An arginine juts from a helix of RNA-free ribonuclease P from Hyperthermus butylicus, amid further arginines, acidic residues and a small hydrophobic patch. This surface is the target for an antibody Fv.

Target sequence: MAEARLQRLLRVYVLDTSALTDTRLRSLLGSGSLDEAVRRFAELIASVRIAYGVEVYMPPTVYEEARRFLLSNGVTVQSFEALAAWITIKPPTRHEIRIPASIVRDYVEEVRARLARGLRVAEEHVRRAFEAGGLYAAETASREARREKLGAIIRGLRERYREATRHGMLDSVEDLDAVLLALEVRGVLVSNDEGVRRFAEALGVISIDPPKFISVLQGLLRHSKTGGVAREEAHSTS

Starting Fv: VH: EVQLLESGGGLVQPGGSLRLSCAASGFTFSDYAMSWVRQAPGKGLEWVSAIKGSGGYKYYADSVKGRFTISRDNSKNTLYLQMNSLRAEDTAVYYCARGRYDSLEYYFDYWGQGTLVTVSS VL: NFMLTQPHSVSESPGKTVTISCTRSSGDIADNYVQWYQQRPGSSPTTVIYEDNQRPSGVPDRFSGSIDSSSNSASLTISGLKTEDEADYYCQSYDYSDLVVFGGGTKLTVL

Computed backbone of the complex, before any changes:
């Protein structure tokens, strides 16, 4: 089991959306633009695929999310398609994947805690709205001023509710699909999201952040060109 | 009755390692989140790490990330803290603390007696 | 990250009432529950207030907790002070990143 997982570390990776949207991608690939960084990333993935059979996977849900992001941020269709040509798009086989009940219990406990935090945010904003109403009743504030104050309280509620319930949590089907696919193919998950990585690691999925992923691939290519044994280096760099 | 008994403290040089243990009894251990909380001599309380009932979900204070590893063995009703790359500022009494049933709400209803860790030359 | 600020010490006579404050530096005190712990010299902490204003079984009703959103603070109030209440008191809360923070502690002296 441990040996098989180390062999997968050499050969199989699964990307979540954060692996392609990480703001450090440009600097890590020595690029002046995001479009150039995507092309260099495509070249890196292609090279390790050709030299070592390294496979890079992505669920369709993650693929569509990443595509929308990159094209919206100045990446050309040509550059994105050059990258996508080297990534295997595969949905996880959700109905066949099993997750230990104890891990699901831990996840449910985390969800319950965040819901309780969200309820408290809502209760405090109801209190703020009541107090603000009392101040405006005691003053001759305009109806427009009252609407502006209420609007500010509601916007604050929405922002803080989202932070209380979603920040740093596995809270999307796209992120779940990346974890499930990594579990299914026994691959290394590439993600910079702490919530996604925590859930993956609870299931025994090895995860690394995008800078580490790029470093590992670059290291493999340096040893390929010198005749080194990439399997030995990957085994020692864990 | 609920009991939490820490052990494994002692004197260690900077850069060294120790493993702390907390033996739990009087409750269904695997149903509860557990934490380590430390207190430097003459100072206040500082949360260190937490682990959910299954032992899969783990949380760390920034001051110990990458150096400390929390774990649990539910078959032995024991919580662990592996401390590596110890520094002088890690000198403290380390308490084992129980979280609430069914939640990691960071409310500690039972505390152990503590075990002293001293990191000095 | 946030801090919880408590007065370093407070003192009061037996039979009187004392209030210990706990002010949150960032984020809203009311968004996350506040706990209060008592620690007598040489002893482990024990909970006297949880979830802002709840008392565990066995804690006397002269201990009470409250939240003040306008000052972004929590308070522990102890009425009918007894010499046995002399201890260090810590408030504790958390944030959306599951970060647990204790206040710096307040030494209560009963004169």
């Amino acid at each position: 089991m441990a040996e098989a997982r180390l062999q997968r570390l050499l050969r199989v990776y699964v990307l979540d959306t954060s692996a392609l949207t990480d703001t450090r991608l440009r600097s890590l690939l020595g690029s002046g633009s995001l479009d150039e960084a995507v092309r260099r990333f495509a070249e890196l993935i292609a090279s390790v695929r050709i030299a070592y059979g390294v496979e890079v996977y992505m669920p369709p849900t993650v693929y569509e999310e990443a595509r929308r992001f990159l094209l919206s941020n100045g990446v050309t269709v040509q550059s994105f398609e050059a990258l996508a040509a080297w990534i295997t798009i595969k949905p996880p086989t959700r109905h066949e994947i099993r997750i230990p009940a104890s891990i699901v219990r831990d996840y449910v406990e985390e969800v319950r805690a965040r819901l309780a935090r969200g309820l408290r945010v809502a209760e405090e904003h109801v209190r703020r709205a009541f107090e603000a109403g009392g101040l405006y009743a005691a003053e001759t504030a305009s109806r427009e001023a009252r609407r502006e104050k209420l609007g500010a309280i509601i916007r604050g509620l929405r922002e803080r509710y989202r932070e209380a319930t979603r920040h740093g949590m596995l809270d999307s089907v796209e992120d779940l699909d990346a974890v499930l696919l990594a579990l299914e193919v026994r691959g290394v998950l590439v993600s910079n999201d702490e919530g996604v990585r925590r859930f993956a690691e609870a299931l025994g999925v090895i995860s690394i952040d995008p800078p580490k992923f790029i470093s590992v691939l670059q290291g493999l290519l340096r040893h390929s060109k010198t005749g080194g044994v990439a399997r030995e280096e990957a085994h020692s760099t864990s | 009755e609920v009991q939490l008994l820490e052990s494994g403290g002692g004197l260690v040089q900077p850069g060294g390692s120790l493993r702390l243990s907390c033996a739990a009894s009087g409750f269904t251990f695997s149903d509860y989140a557990m934490s380590w909380v430390r207190q430097a001599p003459g100072k206040g309380l500082e949360w260190v790490s937490a682990i959910k009932g299954s032992g899969g979900y783990k949380y760390y204070a920034d001051s110990v990330k990458g150096r400390f590893t929390i774990s649990r063995d539910n078959s032995k009703n024991t919580l662990y803290l592996q401390m590596n790359s110890l520094r002088a500022e890690d000198t403290a009494v380390y308490y084992c603390a129980r979280g609430r049933y069914d939640s990691l709400e960071y409310y500690f209803d039972y505390w152990g007696q503590g075990t002293l860790v001293t990191v000095s030359s | 990250n946030f801090m919880l600020t408590q007065p370093h010490s407070v003192s009061e006579s037996p039979g009187k009432t004392v209030t210990i404050s706990c002010t949150r530096s960032s984020g809203d005190i009311a968004d996350n529950y506040v706990q209060w712990y008592q620690q007598r010299p040489g002893s482990s902490p024990t909970t006297v207030i949880y979830e802002d204003n709840q008392r565990p079984s066995g804690v006397p009703d002269r201990f009470s907790g409250s939240i003040d959103s306008s000052s972004n603070s929590a308070s522990l109030t102890i009425s009918g002070l007894k010499t046995e209440d002399e201890a260090d008191y810590y408030c504790q809360s958390y944030d959306y990143s599951d970060l647990v923070v204790f206040g710096g502690g307040t030494k209560l002296t009963v004169l």

The structures here are computed, not measured, so read every effect on binding as a prediction. Binder residues are marked HC (heavy chain) or LC (light chain), unmarked residues are the target's, and numbering is sequential along each chain. Each variant is compared with the working design, the best so far.

What does HC A33S/L104R do? HC A33 has no lasting target contact, and HC L104 only grazes R117. The variant underperforms in silico and is dropped. It cannot be placed reliably on the target, and the sparse original contacts do not explain why.

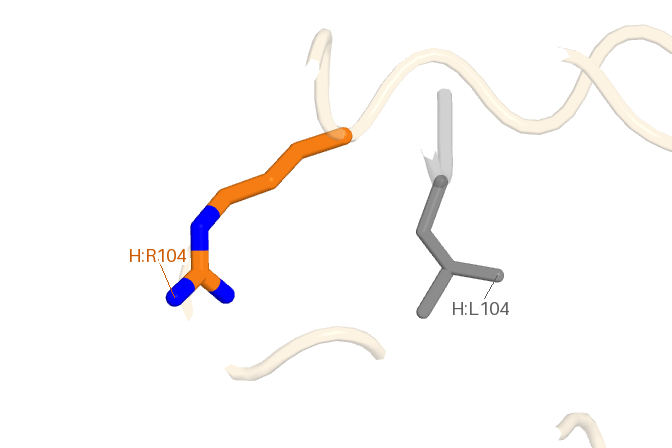
HC L104R, with the old side chain gray and the new orange; target residues, blue in close-ups, are too distant to appear here. Only one of the repeated predictions is pictured each time, with dashes for its possible hydrogen bonds; some don't hold up in repeat predictions, and the text doesn't count them.

How does HC Y101E/S103Y fare? In CDR-H3, HC Y101 brushes R105 and HC S103 brushes E109. The pair is predicted to be advantageous and enters the working design. Neither new side chain holds a target contact, but hydrogen bonds appear from HC S54 to R105 and from LC S97 to H167, suggesting an indirect effect.

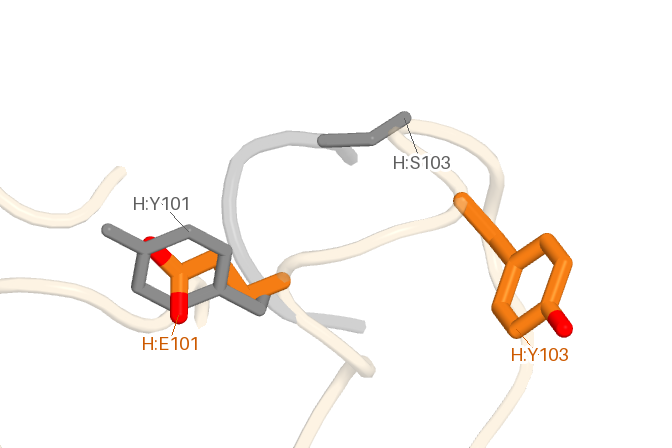
HC Y101E/S103Y, with no target residue near enough to draw.

What follows from HC K52R/G53H/S54P with LC Y33E/D98K? In CDR-H2, HC K52 forms a salt bridge with E110, HC G53 skims D106, and HC S54 hydrogen-bonds to R105 and D106. LC Y33 rests against R120, while LC D98, near E110, pairs with R114 and R117. The set is predicted to be severely damaging and is discarded. No dependable binding geometry emerges. A lysine facing arginines and a proline constraining a hydrogen-bonding loop are plausible causes, though neither is isolated.

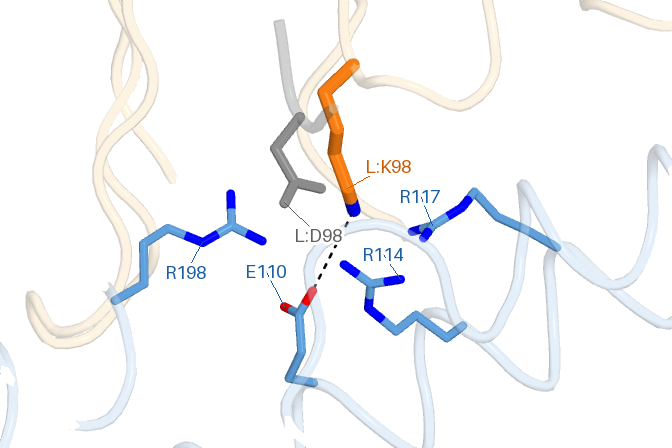
LC D98K with target E110, R114, R117 and R198.

What about HC S54N/L104D with LC Y94M? HC S54 meets S102, R105 and D106, and HC L104 lies against A113. LC Y94 leans on R117 and hydrogen-bonds to R120. This variant underperforms in silico, so the working design stands. HC N54 bonds to D106 but not R105, HC D104 meets A116, and LC M94 hardly reaches R117. Methionine lacks tyrosine's hydroxyl, and lost hydrogen bonds, including that from LC S97 to H167, may outweigh new backbone bonds elsewhere.

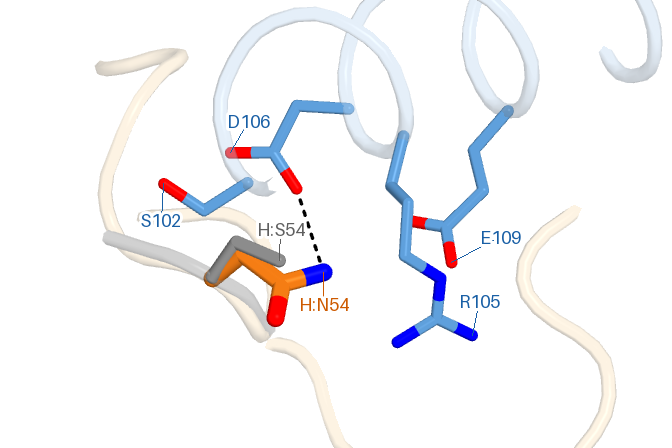
HC S54N with target S102, R105, D106 and E109.

What happens when CDR-H3 takes HC G99H/R100S/D102G/L104R/E105D? The first three positions have no steady partner, HC L104 touches A113, and HC E105 grazes R117. The variant outperforms the working design in silico and replaces it. HC D105 now forms a salt bridge with R117, although CDR-H2 loses some hydrogen bonds. The shorter acid may position its charge better, but the credit belongs to the group. HC L104R, part of an earlier setback, is evidently acceptable in this company.

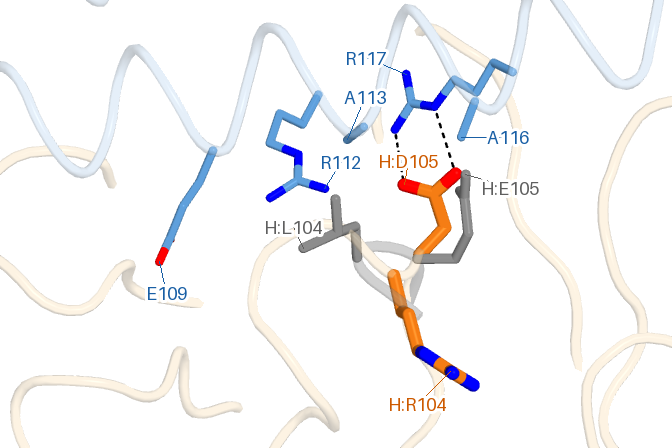
HC L104R/E105D with target E109, R112, A113, A116 and R117.

How does the interface respond to HC G55Y/G56V with LC D98G? HC G55 lightly touches D106, HC G56 skims I103 and A202, and LC D98 pairs with R114 and R117. The variant underperforms by a wide margin in silico and is set aside. Its placement on the target is uncertain. Bulky replacements for glycine may crowd or strain the loop, while LC G98 offers the arginines no charge; either could contribute.

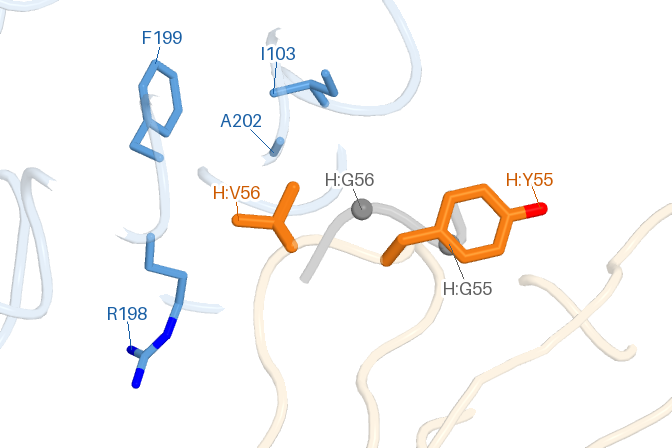
HC G55Y/G56V with target I103, R198, F199 and A202.

Where does HC Y57W/Y103V lead? HC Y57 nestles among D106, R198, F199 and A202, and HC Y103 lies against R112. The pair is predicted to be slightly damaging and is not kept. HC W57 additionally reaches I103 and Y107, and HC V103 adds A113 and A116, but HC Y59 loses a hydrogen bond to E110. The larger ring may disturb its neighbors, and more contact need not mean a better fit.

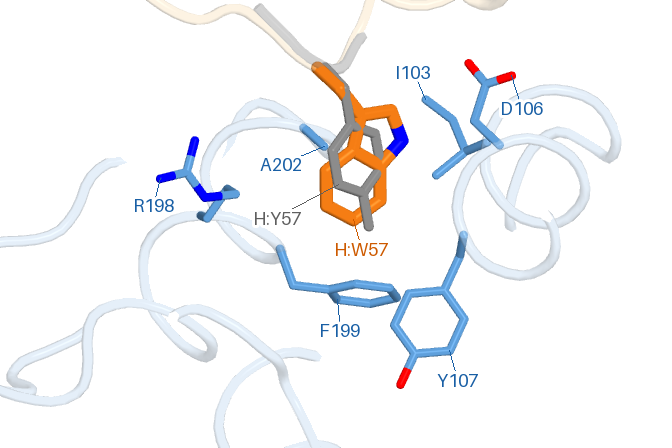
HC Y57W with target I103, D106, Y107, R198, F199 and A202.

What does HC Y103I do alone? The tyrosine's partner is R112. The swap is predicted to be tolerated, with no clear gain, and is not carried forward. Isoleucine keeps R112 and adds A116, while HC Y57 picks up Y107. An aromatic ring appears unnecessary at HC 103.

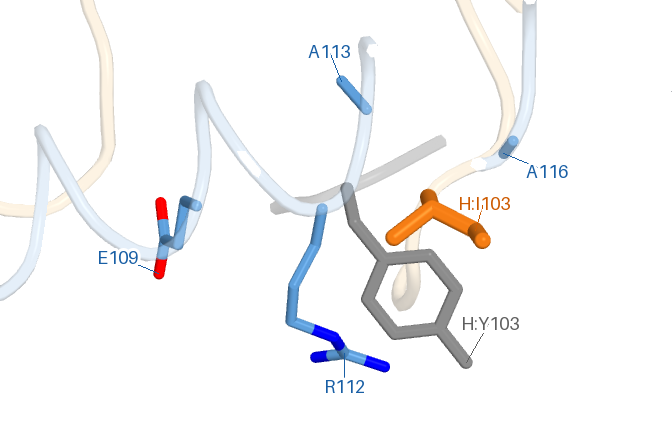
HC Y103I with target E109, R112, A113 and A116.

How does HC Y57F/H99D/Y103V with LC G27K compare? HC Y57 occupies the patch around F199, HC Y103 touches R112, and HC H99 and LC G27 lack regular partners. This combination slightly outperforms in silico and becomes the working design. HC F57 keeps the tyrosine's contacts and adds I103, HC V103 meets E109 and A113, and LC K27 just reaches R160 and E163. The HC K58 backbone gains a hydrogen bond to R198, while HC Y59 and LC S97 lose theirs. Phenylalanine may suit the hydrophobic patch, though its contribution is not isolated.

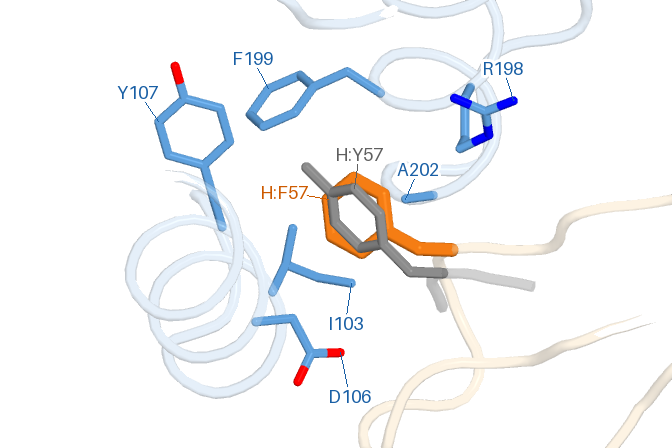
HC Y57F with target I103, D106, Y107, R198, F199 and A202.

What comes of HC D105Y with LC D98E? HC D105 pairs with R117, while LC D98, in the current model, simply sits near the like-charged E110. Performance in silico is about level, and neither swap is kept. HC Y105 lies against A113 and R117 and hydrogen-bonds to the A113 backbone, and LC E98 forms salt bridges with R114 and R198. These gains may offset the lost R117 bridge and a new closeness between the positive HC R104 and R114.

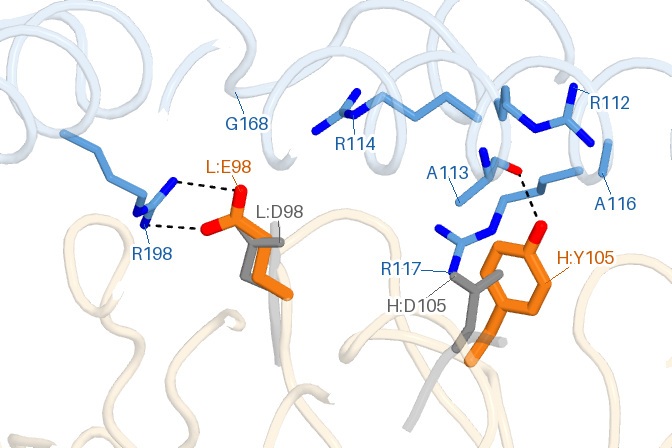
HC D105Y and LC D98E with target residues including A113, R114, R117 and R198.

What is the effect of LC Y33E/Y94E? LC Y33 rests on R120, and LC Y94 now only brushes R117. Both swaps together are predicted to be tolerated, leaving the working design unchanged. LC E94 gains a salt bridge to R117, but LC E33 scarcely meets R120, and LC Y96 loses its contact with R117. Charge pairing seems to be traded evenly for aromatic packing.

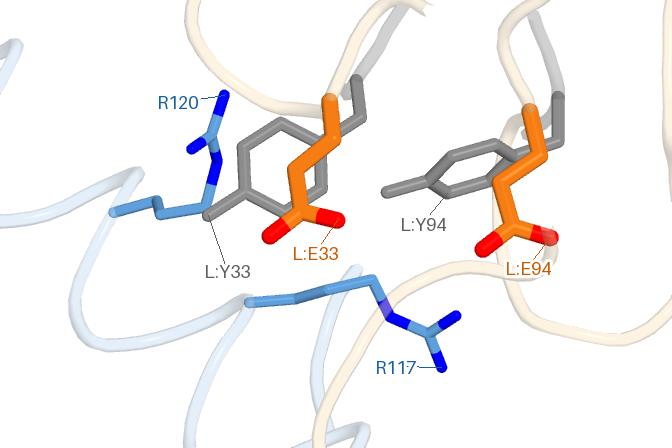
LC Y33E/Y94E with target R117 and R120.

How does HC S30D/D99H turn out? Neither HC S30 nor HC D99 engages the target consistently. A slight advantage is predicted, and both swaps are adopted, restoring histidine at HC 99. That histidine has no steady partner, and HC D30 only grazes R105. Mild charge attraction is possible, but the contacts do not really explain the gain.

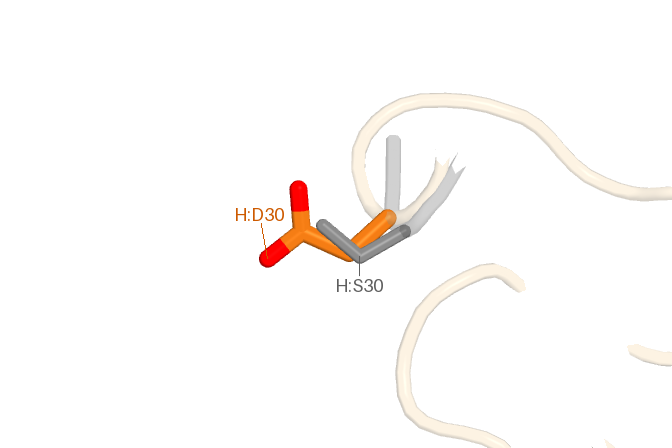
HC S30D, with no target residue close enough to show.

What does HC K52R with LC Y96K/S97L bring? HC K52 touches D106 and pairs with E110, LC Y96 lies across R117, E163 and A164, and LC S97 skims H167. The variant roughly ties in silico and is not adopted. HC R52 keeps E110 and adds a salt bridge to E109. LC K96 disengages, but LC L97 contacts R114, E163, A164 and H167, so the leucine may substitute for the neighboring ring.

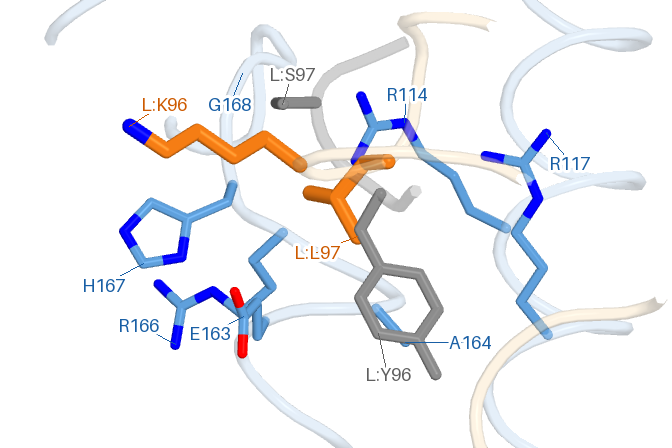
LC Y96K/S97L with target residues including R114, R117, E163, A164 and H167.

What if HC D30S returns that position to serine? The aspartate makes only glancing contact with R105. The reversal is predicted to be neutral, and the working design keeps HC D30. Serine has no lasting target contact. The earlier small gain therefore seems not to depend on the acid, and may owe more to HC H99.

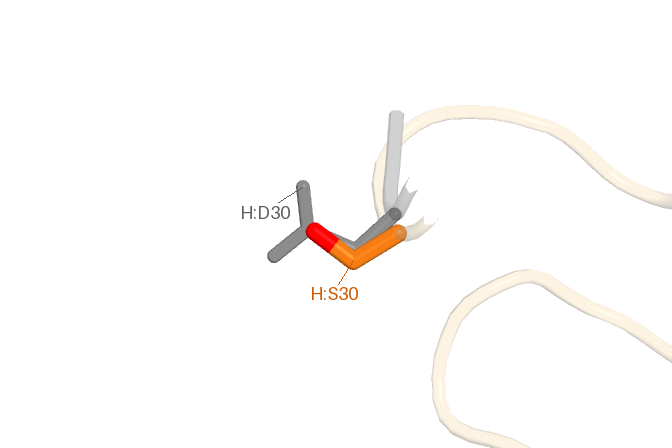
HC D30S, with no target residue within drawing range.

The best design overall carries HC S30D/Y57F/G99H/R100S/Y101E/D102G/S103V/L104R/E105D and LC G27K. It far outperforms the starting Fv in silico, though its interface is modeled with only moderate confidence.

Final Fv: VH: EVQLLESGGGLVQPGGSLRLSCAASGFTFDDYAMSWVRQAPGKGLEWVSAIKGSGGFKYYADSVKGRFTISRDNSKNTLYLQMNSLRAEDTAVYYCARHSEGVRDYYFDYWGQGTLVTVSS VL: NFMLTQPHSVSESPGKTVTISCTRSSKDIADNYVQWYQQRPGSSPTTVIYEDNQRPSGVPDRFSGSIDSSSNSASLTISGLKTEDEADYYCQSYDYSDLVVFGGGTKLTVL

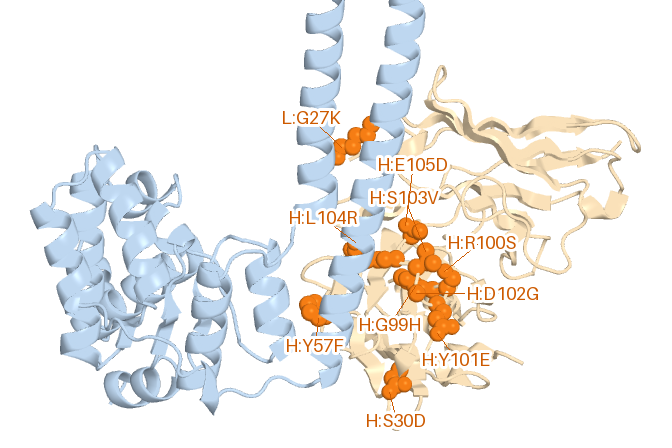
The whole final complex, with the target pale blue, the binder pale orange and side chains that differ from the start as orange spheres.

Against this target, the predictions favor acids and aromatic rings facing the arginines. LC D28 and LC D31 pair with R160, the former also with R128, while LC D98 pairs with R117 and HC D31 with R105. LC Y33 and LC Y96 lie against R120 and R117, although each can be replaced when accompanying swaps add contacts. The target's acids take basic partners: lysine or arginine at HC 52 for E110, and lysine at LC 27 for E163.

In CDR-H2, the models favor a small hydrogen-bonding residue at HC 54 beside D106, glycines around it, and phenylalanine or tyrosine at HC 57 against F199 and A202. CDR-H3 is more permissive. HC 103 accepts aromatic or branched side chains, and HC 105 can meet R117 with aspartate or, alongside LC E98, tyrosine.

The main thing to avoid is replacing the CDR-H2 glycines with larger residues while removing the acid at LC 98. Both of the largest predicted losses share that combination, so the part played by each change remains unresolved.